Biochemist: The target is proliferating cell nuclear antigen from Pithoviruses, possibly just one domain of it. Where does our nanobody sit on it?

Target sequence: MEPVVSSFPLTHEIKDGTLHISCSSKGRRREELFIELVERAVYIRNKDNKTLLLCFVVSNKYDCATLKLFYREDRLLFTVQPSQRQDYRVLEFED

Starting nanobody: EVQLVESGGGLVQAGGSLRLSCVASGISSNFNAMAWYRQPPGNERDWVATIFDDVPLYADSVKGRFTVSRDNAKNTLYLQMNSLEPEDTATYYCWDYNSRIWGQGTLVTVSS

Computed backbone of the complex, before any changes:
């Protein structure tokens, strides 16, 4: 089962449960990119005209609230932690 | 063994609609991540739309006109194509991300 699927090829690997995703910046500097997360979908766009460069969807096995973005050379790097099951808590009544 | 069979292609006037189907089969296969690609005559295969579970993605050129969806009970991927343009003319291919298998394609021709 794939942890991430994309419009164009990207690379990924899982290290110690963390999903690492790497893709090309398409020759843009970080200031030239507009990158947005909507639910589990990441859209990488040219900032000036909003043209879509690449998009991908992360499996629901990962918590996209933990998604981090890095720029290295001409590459974009993302990390995403695995989803966690709800832990123990004492419930309180709502009014 | 995984097999993907596309259908629903044909000749349609510009502004018209078509719905493509891709039936997926294979014992113990998971078809939760699938895509549509298209290959215009004499060109490379271009990405059209992806669905991963219930999350769709679309190429800019088709967003708002095309809708990708699945029927999990039938293992069938759909592509509803509305407001078709001559530039949509292509062979449309179904792709399964998990098995990395292509379908055979279905031809869509949009005439002016």
């Amino acid at each position: 089962m794939e942890p991430v699927v994309s419009s164009f090829p990207l690379t990924h690997e899982i290290k110690d449960g963390t999903l690492h995703i790497s893709c090309s910046s398409k020759g843009r500097r970080r200031e030239e990119l507009f990158i947005e997360l909507v639910e589990r979908a990441v859209y990488i766009r040219n900032k000036d005209n909003k043209t879509l460069l690449l998009c991908f969807v992360v499996s629901n096995k990962y918590d996209c609230a933990t998604l981090k973005l890095f720029y290295r050379e001409d590459r974009l790097l993302f990390t995403v932690q695995p989803s966690q099951r709800q832990d123990y808590r004492v419930l309180e009544f709502e009014d | 063994e995984v097999q993907l069979v596309e259908s629903g292609g044909g000749l349609v006037q510009a502004g018209g609609s078509l719905r493509l189907s891709c039936v997926a089969s294979g014992i113990s296969s998971n078809f939760n991540a699938m895509a549509w690609y298209r290959q215009p005559p004499g060109n490379e295969r271009d990405w059209v739309a992806t669905i991963f579970d219930d999350v769709p993605l679309y190429a800019d050129s088709v967003k708002g006109r095309f809708t990708v969806s699945r029927d999990n009970a039938k293992n069938t991927l759909y592509l509803q194509m509305n407001s078709l343009e001559p530039e949509d003319t292509a062979t449309y291919y179904c792709w399964d991300y998990n098995s990395r298998i292509w379908g055979q394609g279905t031809l869509v021709t949009v005439s002016s």

Structural biologist: Across strands carrying target Val5, Cys55 and Val57, and loops carrying Glu2 and Arg40. Numbering is sequential along each chain, with no antibody scheme. All structures and binding effects here are model predictions, not experimental findings.

Biochemist: In the first round, how does the nanobody mutation p.Tyr58Asn stack up against the starting design?

Structural biologist: Behind it on predicted binding, so the start remains the template, our best design so far. Either side chain at this CDR2 position only grazes target Leu52, so the contacts don't explain the drop.

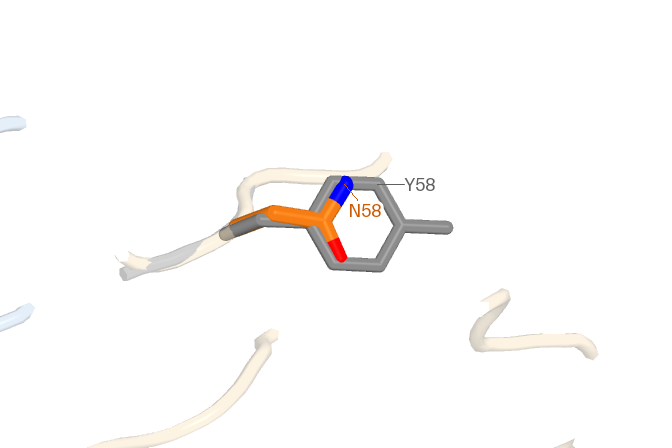
The p.Tyr58Asn site, with the old side chain gray and the new orange; target residues, blue in close-ups, are too distant to appear here. These views use one predicted model apiece and draw its polar contacts as dashes; the text counts only contacts that most of the models share.

Biochemist: Does p.Arg100Asp strengthen binding?

Structural biologist: No, predicted binding gets much weaker. Arg100 in CDR3 forms a salt bridge with target Glu2, whereas aspartate finds no stable partner, plausibly because the acids repel. Binder Tyr97 and Asn98 also lose hydrogen bonds, and new contacts with target Val5, Ser7 and Phe8 don't compensate.

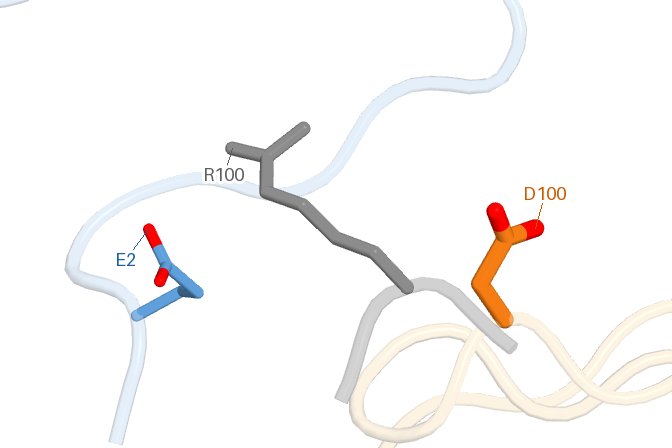
The p.Arg100Asp mutation with target Glu2.

Biochemist: Briefly, p.Tyr97Asn and binding?

Structural biologist: Impairs it severely, in the model. Tyr97 in CDR3 rests against target Val5 and hydrogen-bonds to the Ser6 backbone. The variant can't be placed reliably; perhaps a small amide can't cover that valine as the ring does.

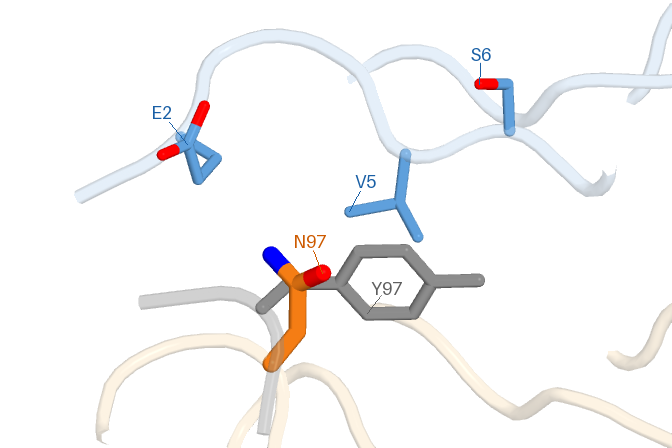
The p.Tyr97Asn mutation with target Glu2, Val5 and Ser6.

Biochemist: How does p.Val55Lys compare with the template?

Structural biologist: Far behind it, as predicted binding goes. Val55 in CDR2 makes a hydrophobic contact with target Val57. Lysine leaves the pose uncertain, and its charge may be unwelcome near that valine and target Arg40.

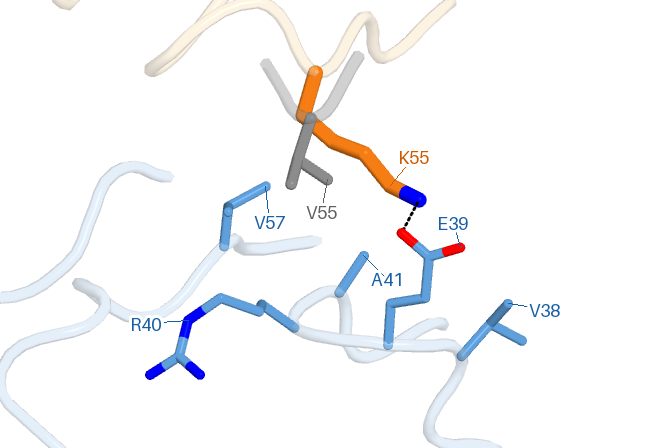
The p.Val55Lys mutation with target Glu39, Arg40 and Val57.

Biochemist: Does p.Tyr97Val tighten binding?

Structural biologist: No, computed binding is far weaker. No dependable arrangement replaces the tyrosine's contacts with target Val5 and Ser6. Valine is hydrophobic but short, and its side chain can't hydrogen-bond, so greasiness alone seems insufficient.

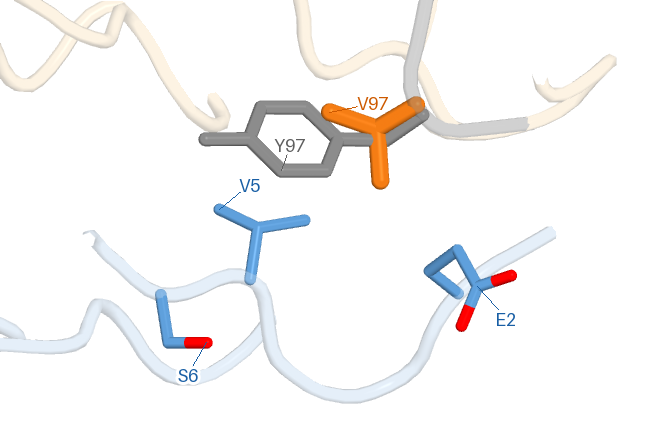
The p.Tyr97Val variant overlaid on the template's pose, with target Glu2, Val5 and Ser6.

Biochemist: What does p.Ala33Phe do to binding?

Structural biologist: It's predicted to impair it greatly. Ala33 in CDR1 just brushes target Val5, and with phenylalanine the model can't settle on a placement. There is probably too little room for a ring.

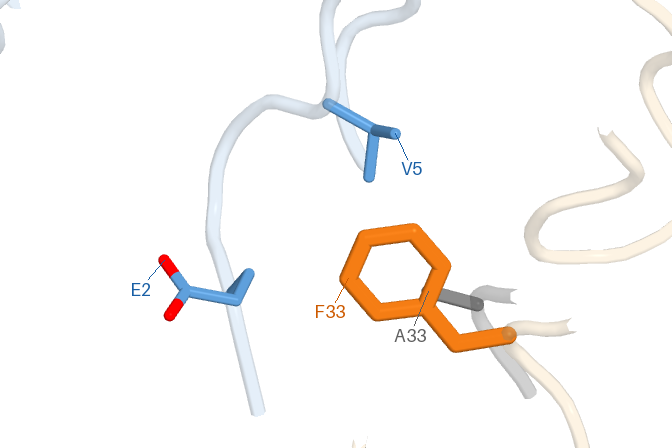
The p.Ala33Phe mutation with target Glu2 and Val5.

Biochemist: Where does p.Phe52Asn stand against the template?

Structural biologist: Behind it in the predictions. Phe52 in CDR2 spreads over target Pro3, Val4, Val5, Val57, Val58 and Ser59. Asparagine keeps only Val5 and Val57, likely leaving this largely hydrophobic patch less well covered.

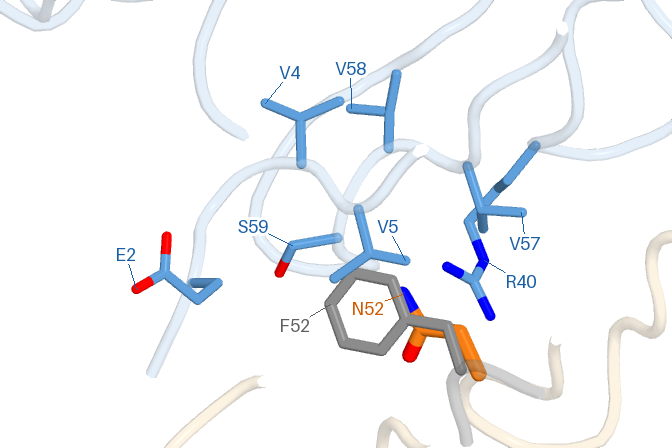
The p.Phe52Asn mutation with target Val4, Val5, Val57, Val58 and Ser59.

Biochemist: Does p.Phe52Glu strengthen binding?

Structural biologist: No, modelled binding weakens sharply. The ring's broad contact gives way to an uncertain pose. Burying a charge among the target's valines is presumably costly.

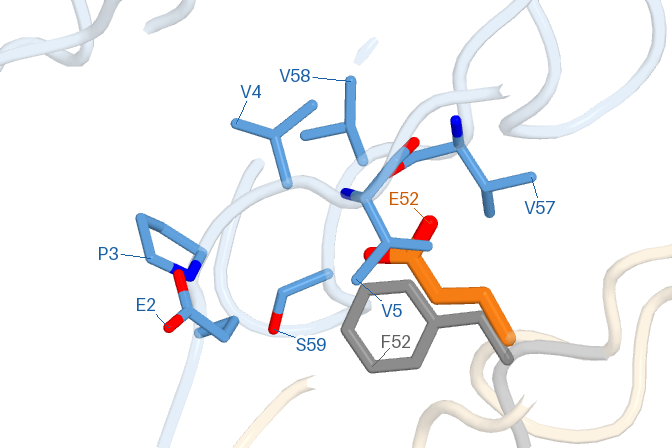
The p.Phe52Glu variant overlaid on the template's pose, with target Pro3, Val4, Val5, Val57 and Val58.

Biochemist: In short, p.Val55Gly and binding?

Structural biologist: A large predicted loss. Glycine removes the side chain that meets target Val57, and no trustworthy pose emerges. Lost packing or a floppier CDR2 could be responsible.

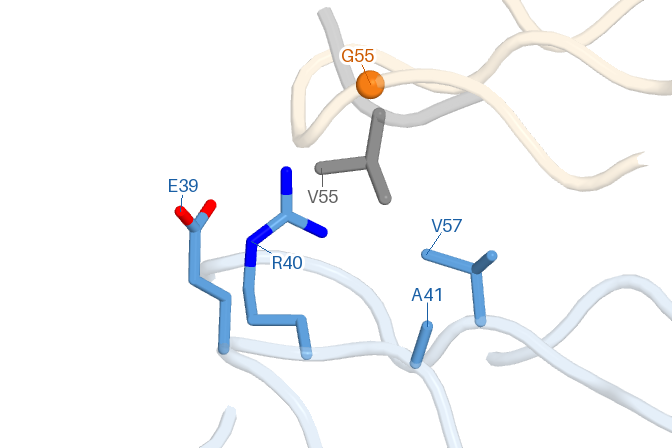
The p.Val55Gly variant overlaid on the template's pose, with target Glu39, Arg40, Ala41 and Val57.

Biochemist: How does p.Asn98Asp stack up?

Structural biologist: Behind the template on computed binding. Asn98 in CDR3 hydrogen-bonds to the backbone of target Glu2. Aspartate instead puts a negative charge beside that glutamate, and binder Arg100 loses its salt bridge, which suggests repulsion.

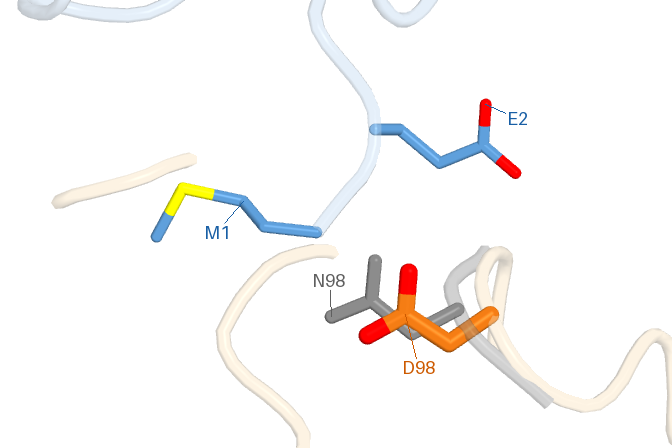
The p.Asn98Asp mutation with target Met1 and Glu2.

Biochemist: Does p.Ala33Leu make binding stronger?

Structural biologist: No, it's expected to be much weaker. Alanine's light touch on target Val5 gives way to an unresolved placement. As with phenylalanine, crowding is the likely problem.

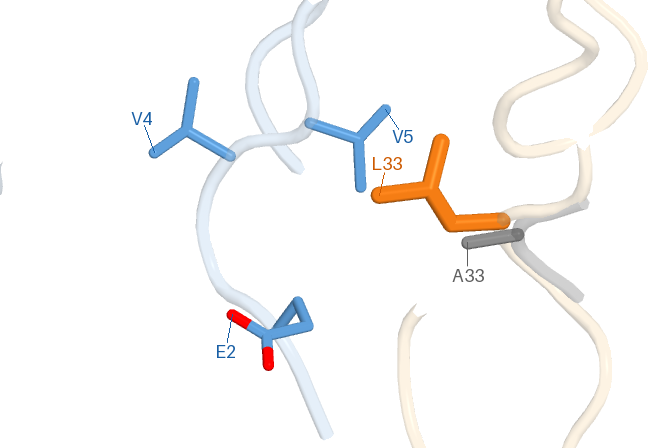
The p.Ala33Leu variant overlaid on the template's pose, with target Glu2, Val4 and Val5.

Biochemist: And the effect of p.Leu57Lys?

Structural biologist: It badly impairs predicted binding. Leu57 in CDR2 lies against target Tyr43, Cys55, Phe56 and Val57. The variant has no reliable pose, probably because this nonpolar surface offers a charge little.

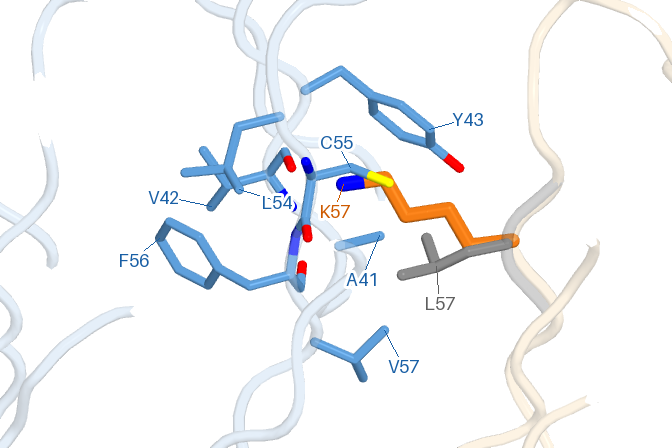
The p.Leu57Lys variant overlaid on the template's pose, with target Tyr43, Cys55, Phe56 and Val57.

Biochemist: How does p.Arg100His fare against the template?

Structural biologist: Far behind, the model says. Arginine pairs with target Glu2, while the histidine variant's placement is doubtful. Being shorter and mostly neutral, histidine is probably a poor partner for that acid.

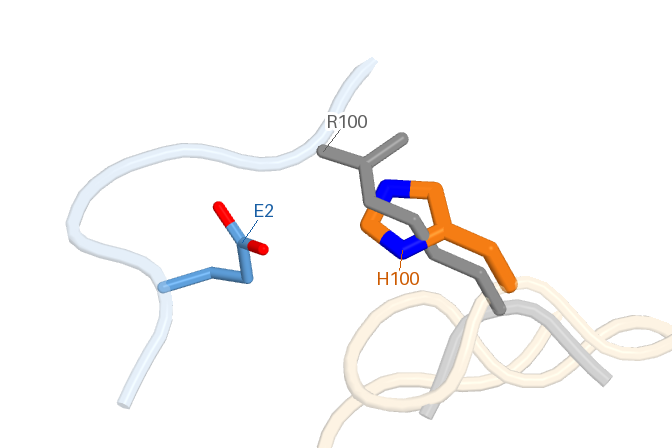
The p.Arg100His mutation with target Glu2.

Biochemist: Does p.Leu57Val strengthen binding?

Structural biologist: Yes, it strengthens predicted binding, and this variant becomes the template. The binder's new valine keeps target Tyr43, Cys55 and Val57 but gives up Phe56. A compact, beta-branched side chain may fit better, though the contacts alone don't explain the gain.

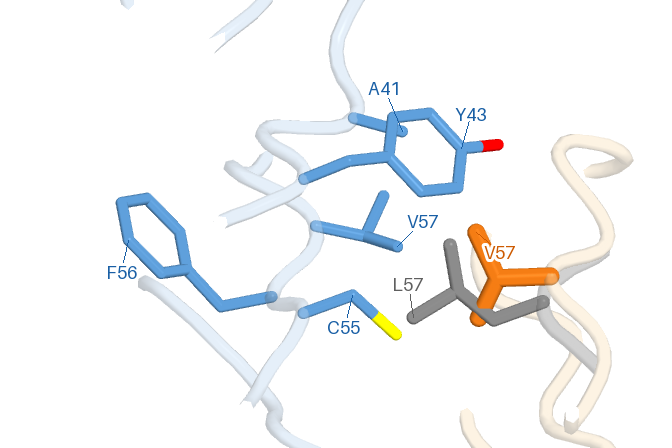
The p.Leu57Val mutation with target Tyr43, Cys55, Phe56 and Val57.

Biochemist: On this template, what does p.Ala33Phe do?

Structural biologist: Again it greatly impairs modelled binding. Where alanine skims target Val5, the ring yields no convincing pose, so the space apparently remains tight.

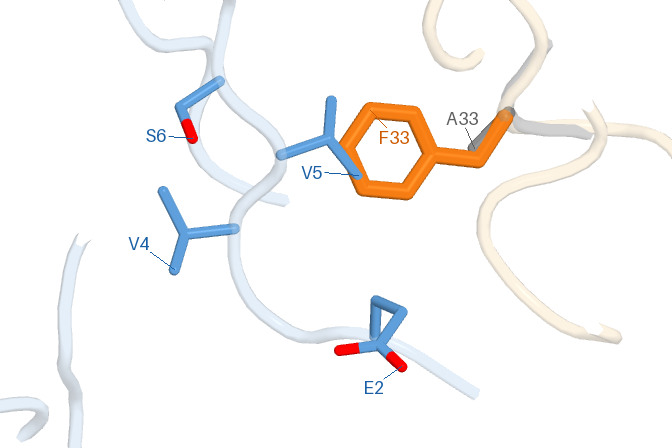
The p.Ala33Phe variant overlaid on the template's pose, with target Glu2, Val4, Val5 and Ser6.

Biochemist: How does p.Tyr97Gln measure up?

Structural biologist: Far behind the template in predicted binding. Glutamine only grazes target Glu2 and Val5, losing the tyrosine's packing and its bond to Ser6. Elsewhere, binder Tyr37 and Trp47 gain hydrogen bonds to target Ser7, Trp47 trades target Leu52 for Phe8, and binder Asn98 loses its hydrogen bond. That shift evidently can't replace the ring.

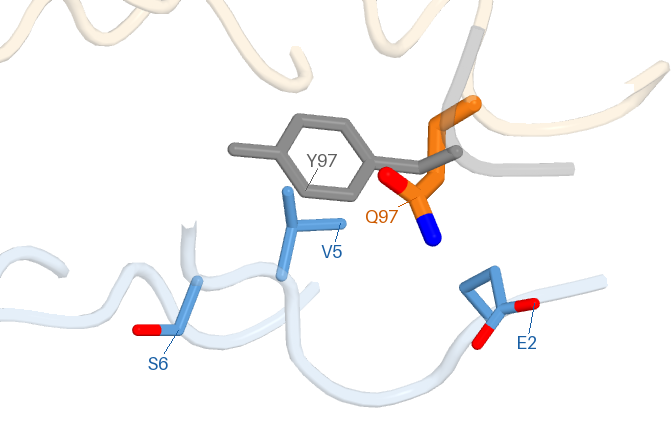
The p.Tyr97Gln mutation with target Glu2, Val5 and Ser6.

Biochemist: Does p.Val55Tyr tighten binding?

Structural biologist: Yes, computed binding is stronger, and it joins p.Leu57Val in the template. Instead of touching target Val57, tyrosine hydrogen-bonds to the backbone of target Val38 and leans on Glu39. Reaching that edge seems to outweigh two losses: binder Val57 leaves target Tyr43, and binder Asp60 drops its bond to the target's Leu52 backbone.

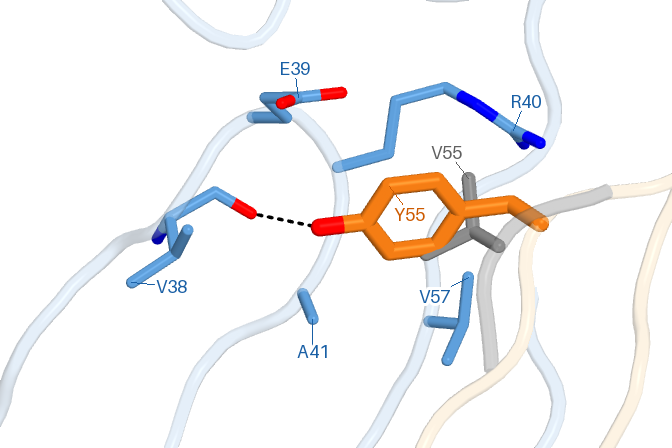
The p.Val55Tyr mutation with target Val38, Glu39, Arg40 and Val57.

Biochemist: Briefly, p.Asp53Ser and binding?

Structural biologist: Impairs it heavily, by prediction. Asp53 in CDR2 sits at the fringe of target Arg40, Ser59 and Asn60, while serine holds no lasting contact. Binder Phe52 and Asn98 lose hydrogen bonds to target Arg40 and Glu2, although binder Tyr55 gains one to target Glu39. The negative charge near Arg40 may matter even without close contact.

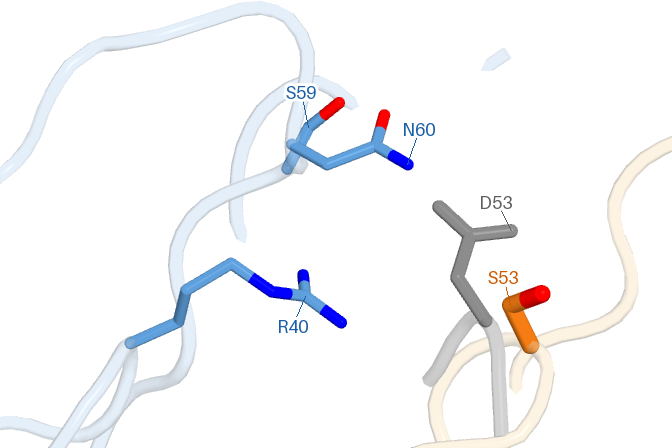
The p.Asp53Ser mutation with target Arg40, Ser59 and Asn60.

Biochemist: How does p.Asp53Glu stack up against the template?

Structural biologist: Ahead of it on predicted binding, so it's kept. Glutamate forms a salt bridge with target Arg40, nestles against and hydrogen-bonds to Ser59, and bonds to the Asn60 backbone, though binder Asn98 loses its bond to target Glu2. The extra methylene probably brings the charge to partners that aspartate scarcely reaches.

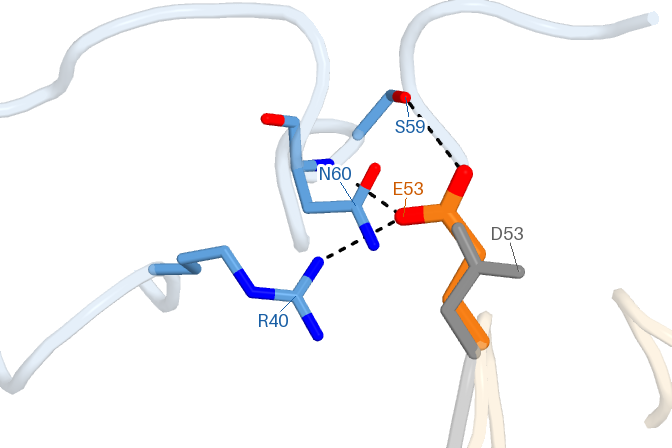
The p.Asp53Glu mutation with target Arg40, Ser59 and Asn60.

Biochemist: Which design comes out best overall?

Structural biologist: The one combining p.Asp53Glu, p.Val55Tyr and p.Leu57Val, all in CDR2. It's predicted to bind far better than the start, and its interface is modelled with confidence.

Final sequence: EVQLVESGGGLVQAGGSLRLSCVASGISSNFNAMAWYRQPPGNERDWVATIFEDYPVYADSVKGRFTVSRDNAKNTLYLQMNSLEPEDTATYYCWDYNSRIWGQGTLVTVSS

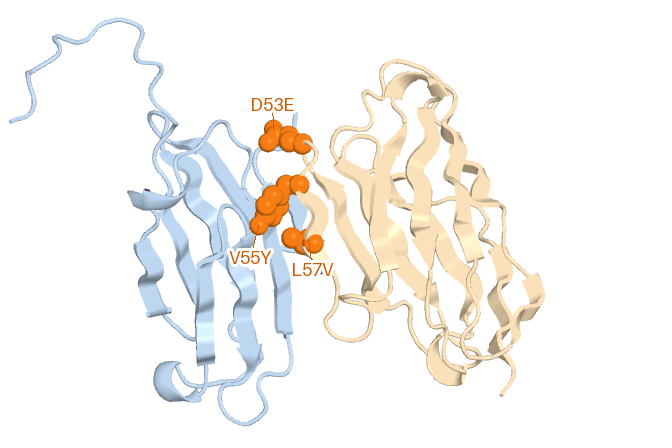
The whole final complex, with the target pale blue, the binder pale orange and the side chains that differ from the start as orange spheres.

Biochemist: So what does this target want from a binder?

Structural biologist: The predictions favor aromatic cover for its valines: binder Phe52 over the patch around target Val5 and Val57, and binder Tyr97 on target Val5 and Ser6. Alongside, they favor a compact hydrophobic residue at binder position 57, a tyrosine at 55 reaching the target's Val38 backbone, and an acid at 53 long enough to pair with target Arg40. The framework contributes too, with Trp47 on target Ser7 and Cys55, Tyr37 bonded to the Ser7 backbone, and Asp60 paired with target Arg45, though no round varies these positions.

Biochemist: And what should a designer avoid?

Structural biologist: On the binder, the predictions disfavor bulk at 33, losing the ring at 52 or 97, serine at 53, glycine at 55, lysine at 55 or 57, and acids at 98 or 100, near target Glu2. They also favor keeping Tyr58 and Arg100, even though neither is among the final design's main contacts.